Engineer: The starting design is a nanobody against an MBL fold metallo-hydrolase from Berkelbacteria bacterium. How does it sit?

Target: MQLTRTTDALAQVKTKQATLTLNDGITIKPDASVGSGAKTLPGPGEYEVADIFAEVSPDLAHFHAEDLTLAYLGHRKRAVTDDELGDLENVDVLLVAVDSENPDELAAITKLTAAIEPRIIVLIGADPTTFAKLRGTPPEVVETLKLSRKELPEEESLAYILK

Starting nanobody: QVQLVESGGGSVQAGGSLRLSCAASGTKYSPNDYGWFRQAPGKEREGVAALEVIIDLKYYADSVKGRFTVSLDNAKNTVYLQMNSLKPEDTALYYCAANFGSSDLLHQPEGWDYWGQGTQVTVSA

Folding the sequences together gives this model.
């Protein structure tokens, strides 16, 4: 699984069989060997395509692909509920879009990551210096993040910022 | 004229299974989207499952996830709904729907052009 930031989207998640484009919506484009075309997910519900399982709610999406679980939080306008925290409890990767100039948003995300304890934290649009102060450790800033089940940290969370 | 004919409805006890079928006919073109909807008495018609054929995308409403499976026999233009672990709350008139163009509203009745007459599913406690 490979994560990048694009000029046209907040994030792109590439698997062996498909590319997810994550912005205000979720678009899935299967690899040409699986099918041709792309589909924007029309709303909340459960979706299956190209060996990707997606569970979509109004403000949260949960993906299972390549033996990894990934939660996507776009720009949130409200706090995560207790029910949403329960849904996020066992994710491997937490992907969050933030406004890099809003320290209140980054502080809420830092608290959220402490509650969820994902193995990997991925931020889009976060200011590295502000996040380092709030978390107490600097994130790694990368253009491309490659992930696999075998390479996940065993007991700690690693934080990345996609540039 | 496009016709959608549902079959496989009936009565079953809670925990049982049913398989619904919907055959599309009356056109030389195959549908791009197939959908299953349901309507209980006094309630609005709600989306249950859908299949977009080109990329083999399947959609399920939260109320049926893990229990229902949509599938397609493309050679027969026939969509199926396998319903397992049925609950009394699943009791409804089940409708098949189809589109020949793309829809961005797979989960809402307004996103669908063609409808069947429905088949009754009754789940007793």
């Amino acid at each position: 699984m490979q994560l990048t930031r694009t000029t046209d989207a907040l994030a792109q998640v590439k698997t062996k069989q498909a590319t997810l484009t994550l912005n205000d919506g979720i678009t899935i484009k299967p690899d040409a060997s699986v099918g041709s075309g792309a589909k924007t997910l029309p709303g909340p519900g459960e979706y299956e395509v190209a060996d990707i399982f997606a569970e979509v709610s109004p403000d949260l999406a949960h993906f299972h692909a390549e033996d990894l679980t990934l939660a996507y939080l776009g720009h949130r306008k409200r706090a995560v509920t207790d029910d949403e925290l329960g849904d996020l409890e066992n994710v491997d990767v937490l992907l969050v879009a933030v406004d890099s100039e809003n320290p209140d948003e980054l502080a809420a995300i830092t608290k959220l990551t402490a509650a969820i304890e994902p193995r990997i934290i991925v931020l889009i649009g976060a200011d590295p210096t502000t996040f380092a102060k709030l978390r107490g450790t600097p994130p790694e800033v990368v253009e491309t993040l490659k992930l696999s089940r075998k390479e996940l940290p065993e007991e700690e969370s690693l934080a990345y910022i996609l540039k | 004229q496009v016709q959608l004919v549902e079959s496989g409805g009936g009565s079953v006890q809670a925990g049982g299974s049913l398989r619904l079928s919907c055959a599309a006919s009356g056109t030389k073109y195959s549908p791009n989207d197939y959908g299953w909807f349901r309507q209980a008495p006094g309630k609005e018609r709600e989306g249950v499952a859908a299949l977009e054929v080109i990329i083999d995308l399947k959609y399920y409403a939260d109320s049926v996830k893990g229990r229902f499976t949509v599938s397609l026999d493309n050679a027969k233009n026939t969509v199926y709904l396998q319903m397992n672990s049925l609950k009394p709350e699943d009791t409804a008139l089940y409708y098949c729907a189809a589109n020949f163009g793309s829809s961005d509203l797979l989960h809402q009745p307004e996103g669908w052009d063609y409808w069947g007459q429905g088949t009754q599913v009754t789940v007793s406690a």

Analyst: The structures are models, so every binding effect is a prediction too. Numbering runs sequentially along each chain, without an antibody scheme.

The binder's CDR2 lies along a target strand, with binder K58 and Y60 making backbone hydrogen bonds to target E48 and E46. Binder I55, L57 and Y59 cover a patch including target P30, K39, Y47 and V49. In CDR3, binder S103 and H107 reach target K39 and P42, while framework K65 forms a salt bridge with target E55.

Engineer: Does I54→R in CDR2 leave predicted binding better or worse?

Analyst: Better. Isoleucine only grazes target S36, whereas arginine rests against it and hydrogen-bonds to its backbone. A long hydrogen-bond donor probably suits this exposed loop. This variant becomes the incumbent.

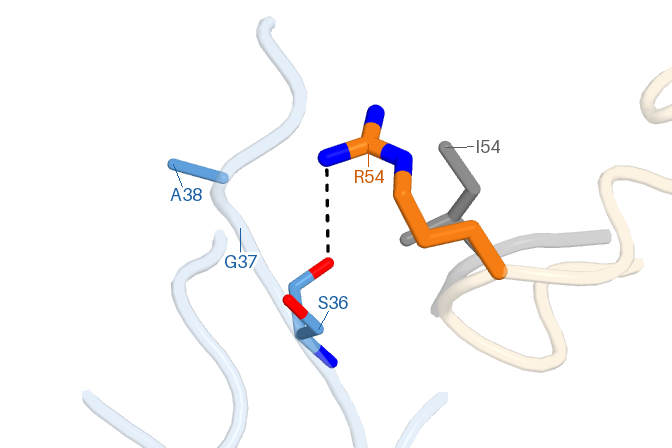
I54→R beside target S36, G37 and A38, with the old side chain gray, the new one orange and target residues blue. These views use one predicted model apiece and draw its polar contacts as dashes; some don't hold up in repeat predictions, and the text doesn't count them.

Engineer: Is Y59→I with S103→I likely to harm binding?

Analyst: Yes, likely harmful. Binder I59 still meets target Y47, but without an aromatic ring. Position 103 loses its backbone hydrogen bond to target K39, and binder L106 leaves target K39 and P42. New CDR2 contacts apparently don't compensate. Either edit could be responsible, and neither is kept.

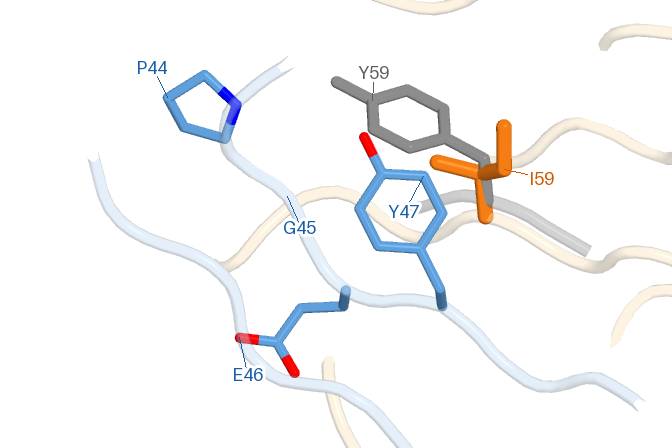
Y59→I beside target P44, G45, E46 and Y47.

Engineer: Rate E52→Q, R54→L, I55→F and L57→I together: helps, hurts or neutral?

Analyst: Hurts badly, by prediction, and no reliable pose emerges. These CDR2 edits remove binder E52's charge, which pairs with target K39, and R54's hydrogen-bonding side chain, while reshaping two hydrophobic contacts. Their effects can't be separated. The incumbent stays.

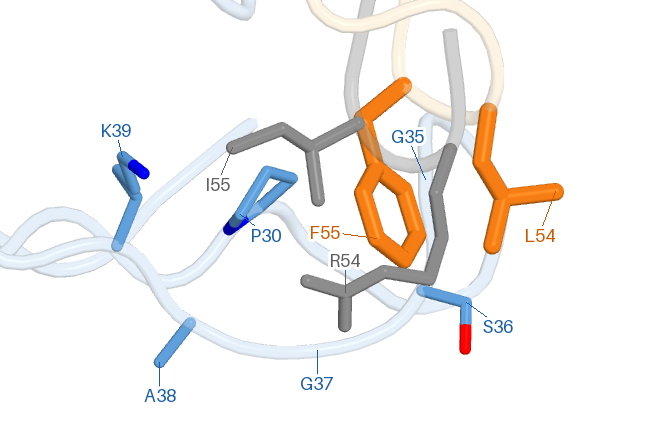
I55→F and R54→L, laid onto the incumbent's pose, near target P30 and G35 through K39.

Engineer: Is the variant with I55→V, Y59→N, S103→I and H107→L predicted to strengthen or weaken binding?

Analyst: Neither; predicted binding stays about the same. Binder V55 keeps target P30 and K39 and adds A38. Binder N59 still meets target Y47 and hydrogen-bonds to the E46 backbone, and I103 retains its backbone bond this time. However, binder L106 and L107 both lose target P42. Gains and losses may cancel, and the incumbent stands.

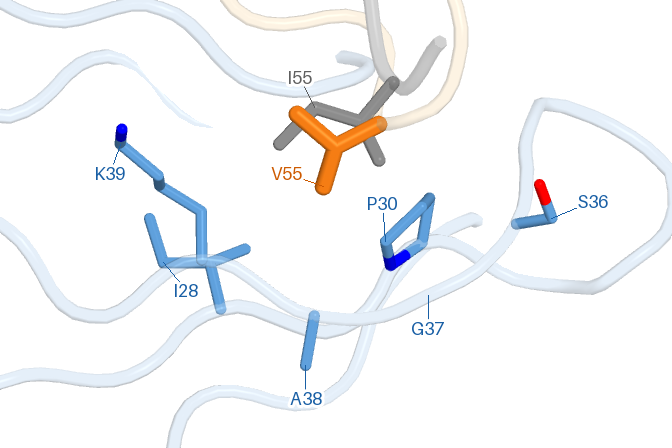
I55→V near target I28, P30 and S36 through K39.

Engineer: Would you expect E52→Q with L106→M to help engage the target?

Analyst: No, it should greatly hinder engagement. Methionine keeps leucine's contacts with target K39 and P42. Glutamine still touches that lysine but, being neutral, cannot form the salt bridge. Lost charge is the likelier cause, though the pair doesn't isolate it. Both edits are dropped.

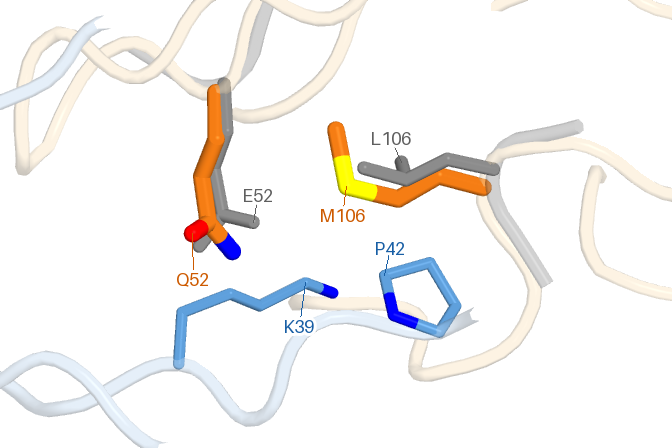
L106→M and E52→Q beside target K39 and P42.

Engineer: Tell me whether S30→K, D33→E, K58→R and L106→I leave binding better or worse than the incumbent's.

Analyst: Better, in the model. In CDR1, E33 reaches one carbon farther than aspartate and gains a salt bridge with target K39, which binder S102 now hydrogen-bonds too. The bridge from binder K65 to target E55 returns. Binder R58 and I106 preserve their predecessors' contacts, and K30 has no stable partner. The extra acid is a plausible contributor, but the credit is shared, and all four carry forward.

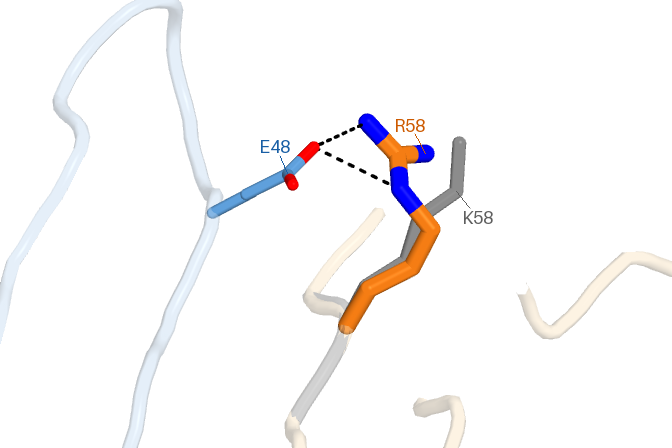
K58→R beside target E48.

Engineer: Is I55→M with I106→V likely to be harmful?

Analyst: No, likely neutral. Flexible methionine adds target A38 to its contacts. The smaller valine keeps target P42 but loses K39, as does binder S102. With no clear predicted gain, the incumbent remains.

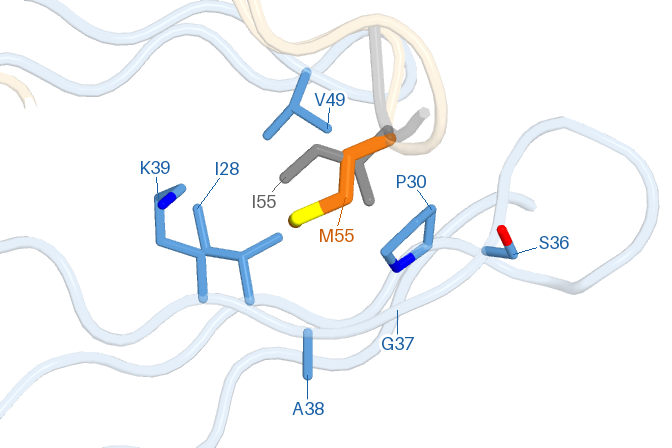
I55→M near target I28, P30, S36 through K39, and V49.

Engineer: How would you rate E33→D, D56→F, L57→I and S102→G?

Analyst: They are predicted to hurt severely, leaving no trustworthy pose. Shortening binder E33 and stripping S102's hydroxyl may undo two interactions with target K39. Phenylalanine adds bulk where aspartate only skims target E48 and V49, and isoleucine shifts the branching against target K39, Y47 and V49. No single cause stands out, and none is kept.

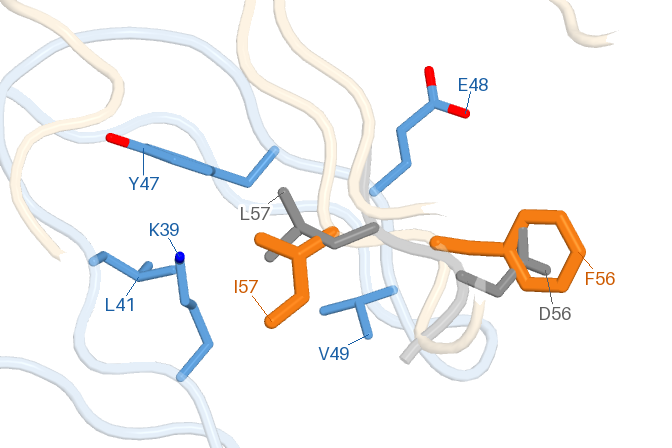
L57→I and D56→F, laid onto the incumbent's pose, near target K39, L41, Y47, E48 and V49.

Engineer: Is E52→D alone predicted to strengthen or weaken binding?

Analyst: Predicted to strengthen it. Aspartate keeps the salt bridge with target K39 and also nestles against it, although binder I55 loses touch with that lysine. The shorter acid probably fits more snugly. This is the new incumbent.

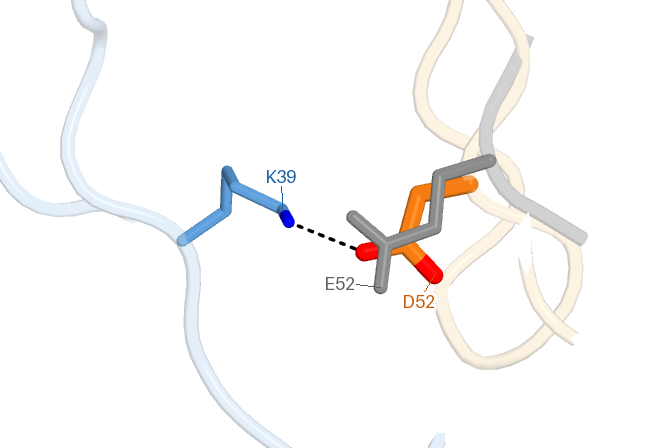
E52→D beside target K39.

Engineer: Should Y29→S with H107→N help the binder engage?

Analyst: Yes, it should help. Binder position 29, in CDR1, has no lasting target contact either way, and asparagine lies against target P42 as histidine does. The contacts don't explain the gain. Both edits join the incumbent.

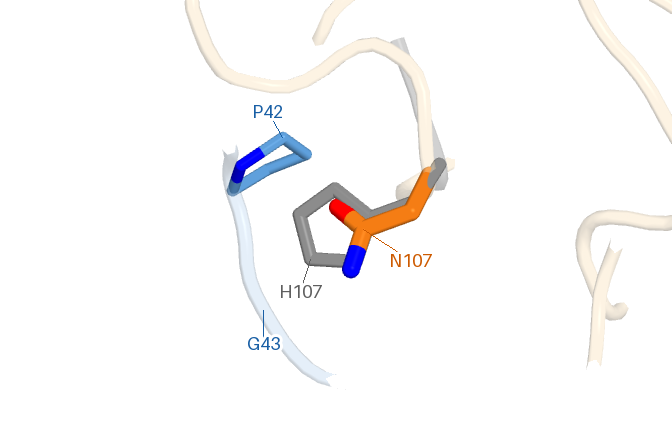
H107→N beside target P42 and G43.

Engineer: Is binding better or worse with I55→Q, L57→R, Y59→R and I106→V?

Analyst: Far worse, by prediction, with no dependable pose. Three CDR2 side chains covering target P30, V49 and Y47 turn polar or charged, and the one against target P42 shrinks. Lost hydrophobic packing and added positive charge near target K39 are plausible reasons. The incumbent holds.

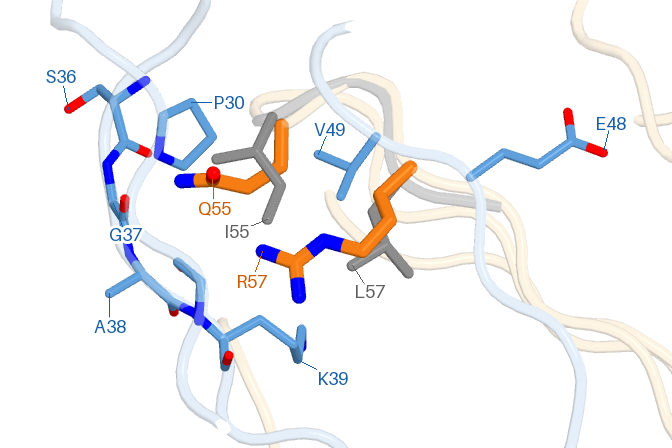
I55→Q and L57→R, laid onto the incumbent's pose, near target I28, P30, S36 through K39, E48 and V49.

Engineer: Are E33→D, D52→K, R58→S and Y59→L likely to do harm?

Analyst: Yes, likely severe harm, and the model finds no convincing placement. One acid paired with target K39 is shortened and the other becomes positive, which should repel it. The side chains beside target E48 and Y47 also shrink. Charge reversal is a suspect, but all four edits are discarded together.

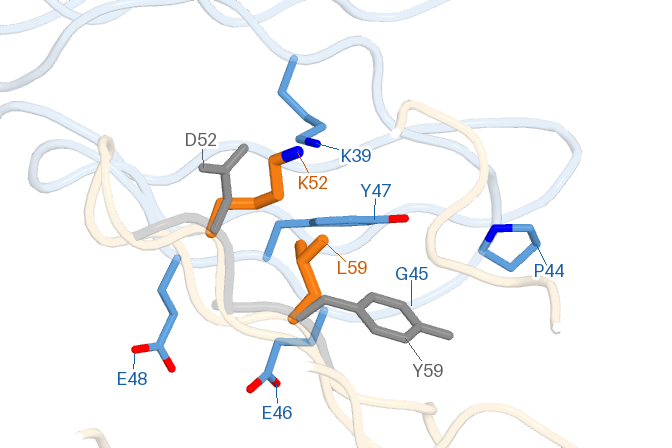
D52→K and Y59→L, laid onto the incumbent's pose, near target K39 and P44 through E48.

Engineer: Rate D52→G alone: helps, hurts or neutral?

Analyst: Hurts greatly, the prediction says. Glycine gives up both the salt bridge and the packing with target K39. Binder R54's backbone bond to target S36 and K65's bridge to target E55 also vanish, though binder I55 picks up target S36 and A38. This suggests that the acid anchors the wider interface. D52 stays.

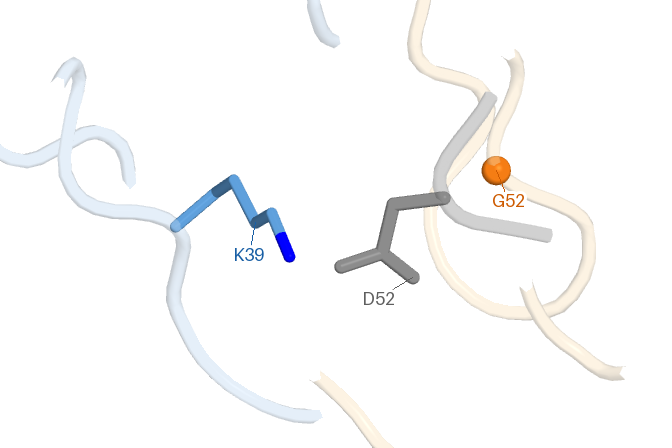
D52→G beside target K39.

Engineer: Are R58→K, F100→L, N107→H and G111→A predicted to strengthen or weaken binding?

Analyst: Predicted to weaken it. Binder positions 58 and 107 keep their contacts with target E48 and P42, while 100 and 111, in CDR3, have none that persist. Binder D104 even gains target T40, so the contacts leave the decline unexplained. The incumbent is unchanged.

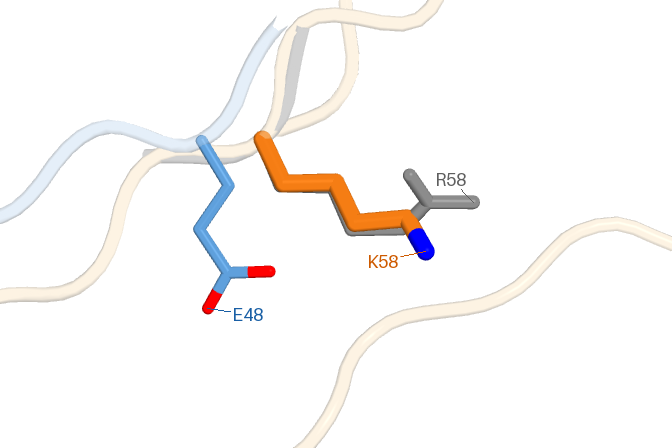
R58→K beside target E48.

Engineer: Would you expect L57→Y to help engagement?

Analyst: No, it should hinder it. Tyrosine keeps target K39 and V49 and adds L41 and Y47. Yet binder R54 loses its backbone bond to target S36, and binder I55 trades target G37 for K39. The larger ring may nudge its neighbors out of place, so leucine stays.

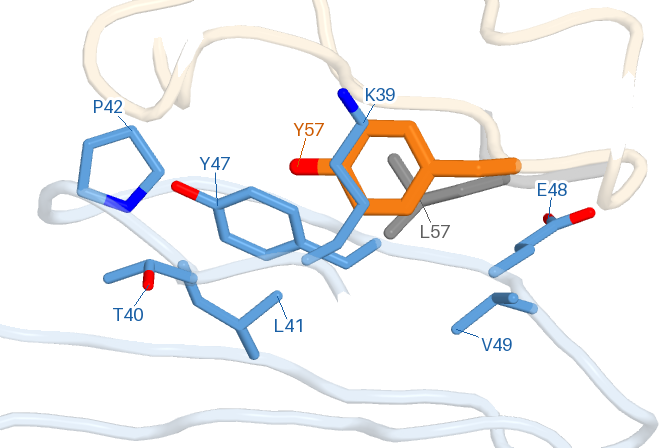
L57→Y near target K39 through P42 and Y47 through V49.

Engineer: Which design comes out best overall?

Analyst: The one carrying Y29→S, S30→K, D33→E, E52→D, I54→R, K58→R, L106→I and H107→N. It is predicted to bind far better than the start, with a confidently modeled interface.

Final nanobody: QVQLVESGGGSVQAGGSLRLSCAASGTKSKPNEYGWFRQAPGKEREGVAALDVRIDLRYYADSVKGRFTVSLDNAKNTVYLQMNSLKPEDTALYYCAANFGSSDLINQPEGWDYWGQGTQVTVSA

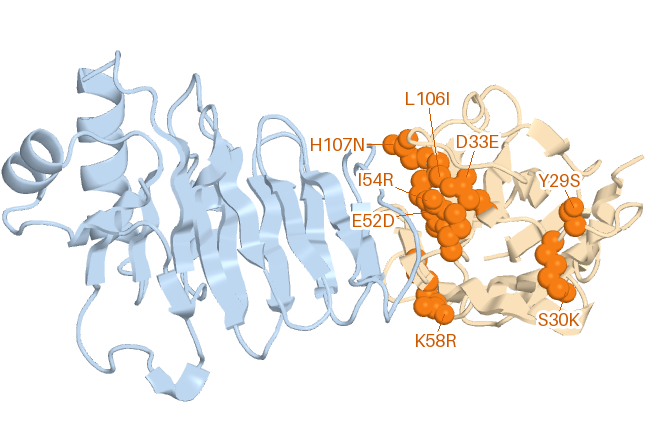
The final complex, with the target pale blue, the binder pale orange and side chains that differ from the start as orange spheres.

Engineer: What does this target want from a binder?

Analyst: The predictions favor acids around target K39: aspartate at binder 52, supported by glutamate at 33. They favor arginine at 54, which bonds to the backbone of the target's S36–A38 loop despite lying near that lysine.

The favored design keeps moderately sized hydrophobic side chains at binder 55 and 57, with Y59 against target Y47. Binder 58 and 60 pair with the target strand through their backbones, K65 bridges to target E55, S103 bonds to target K39, and I106 and N107 cover target P42.

The predictions argue against removing or reversing the charge at 52, putting tyrosine at 57, or making 55, 57 and 59 polar together. Extra contacts are no sure gain if neighboring backbone bonds are lost.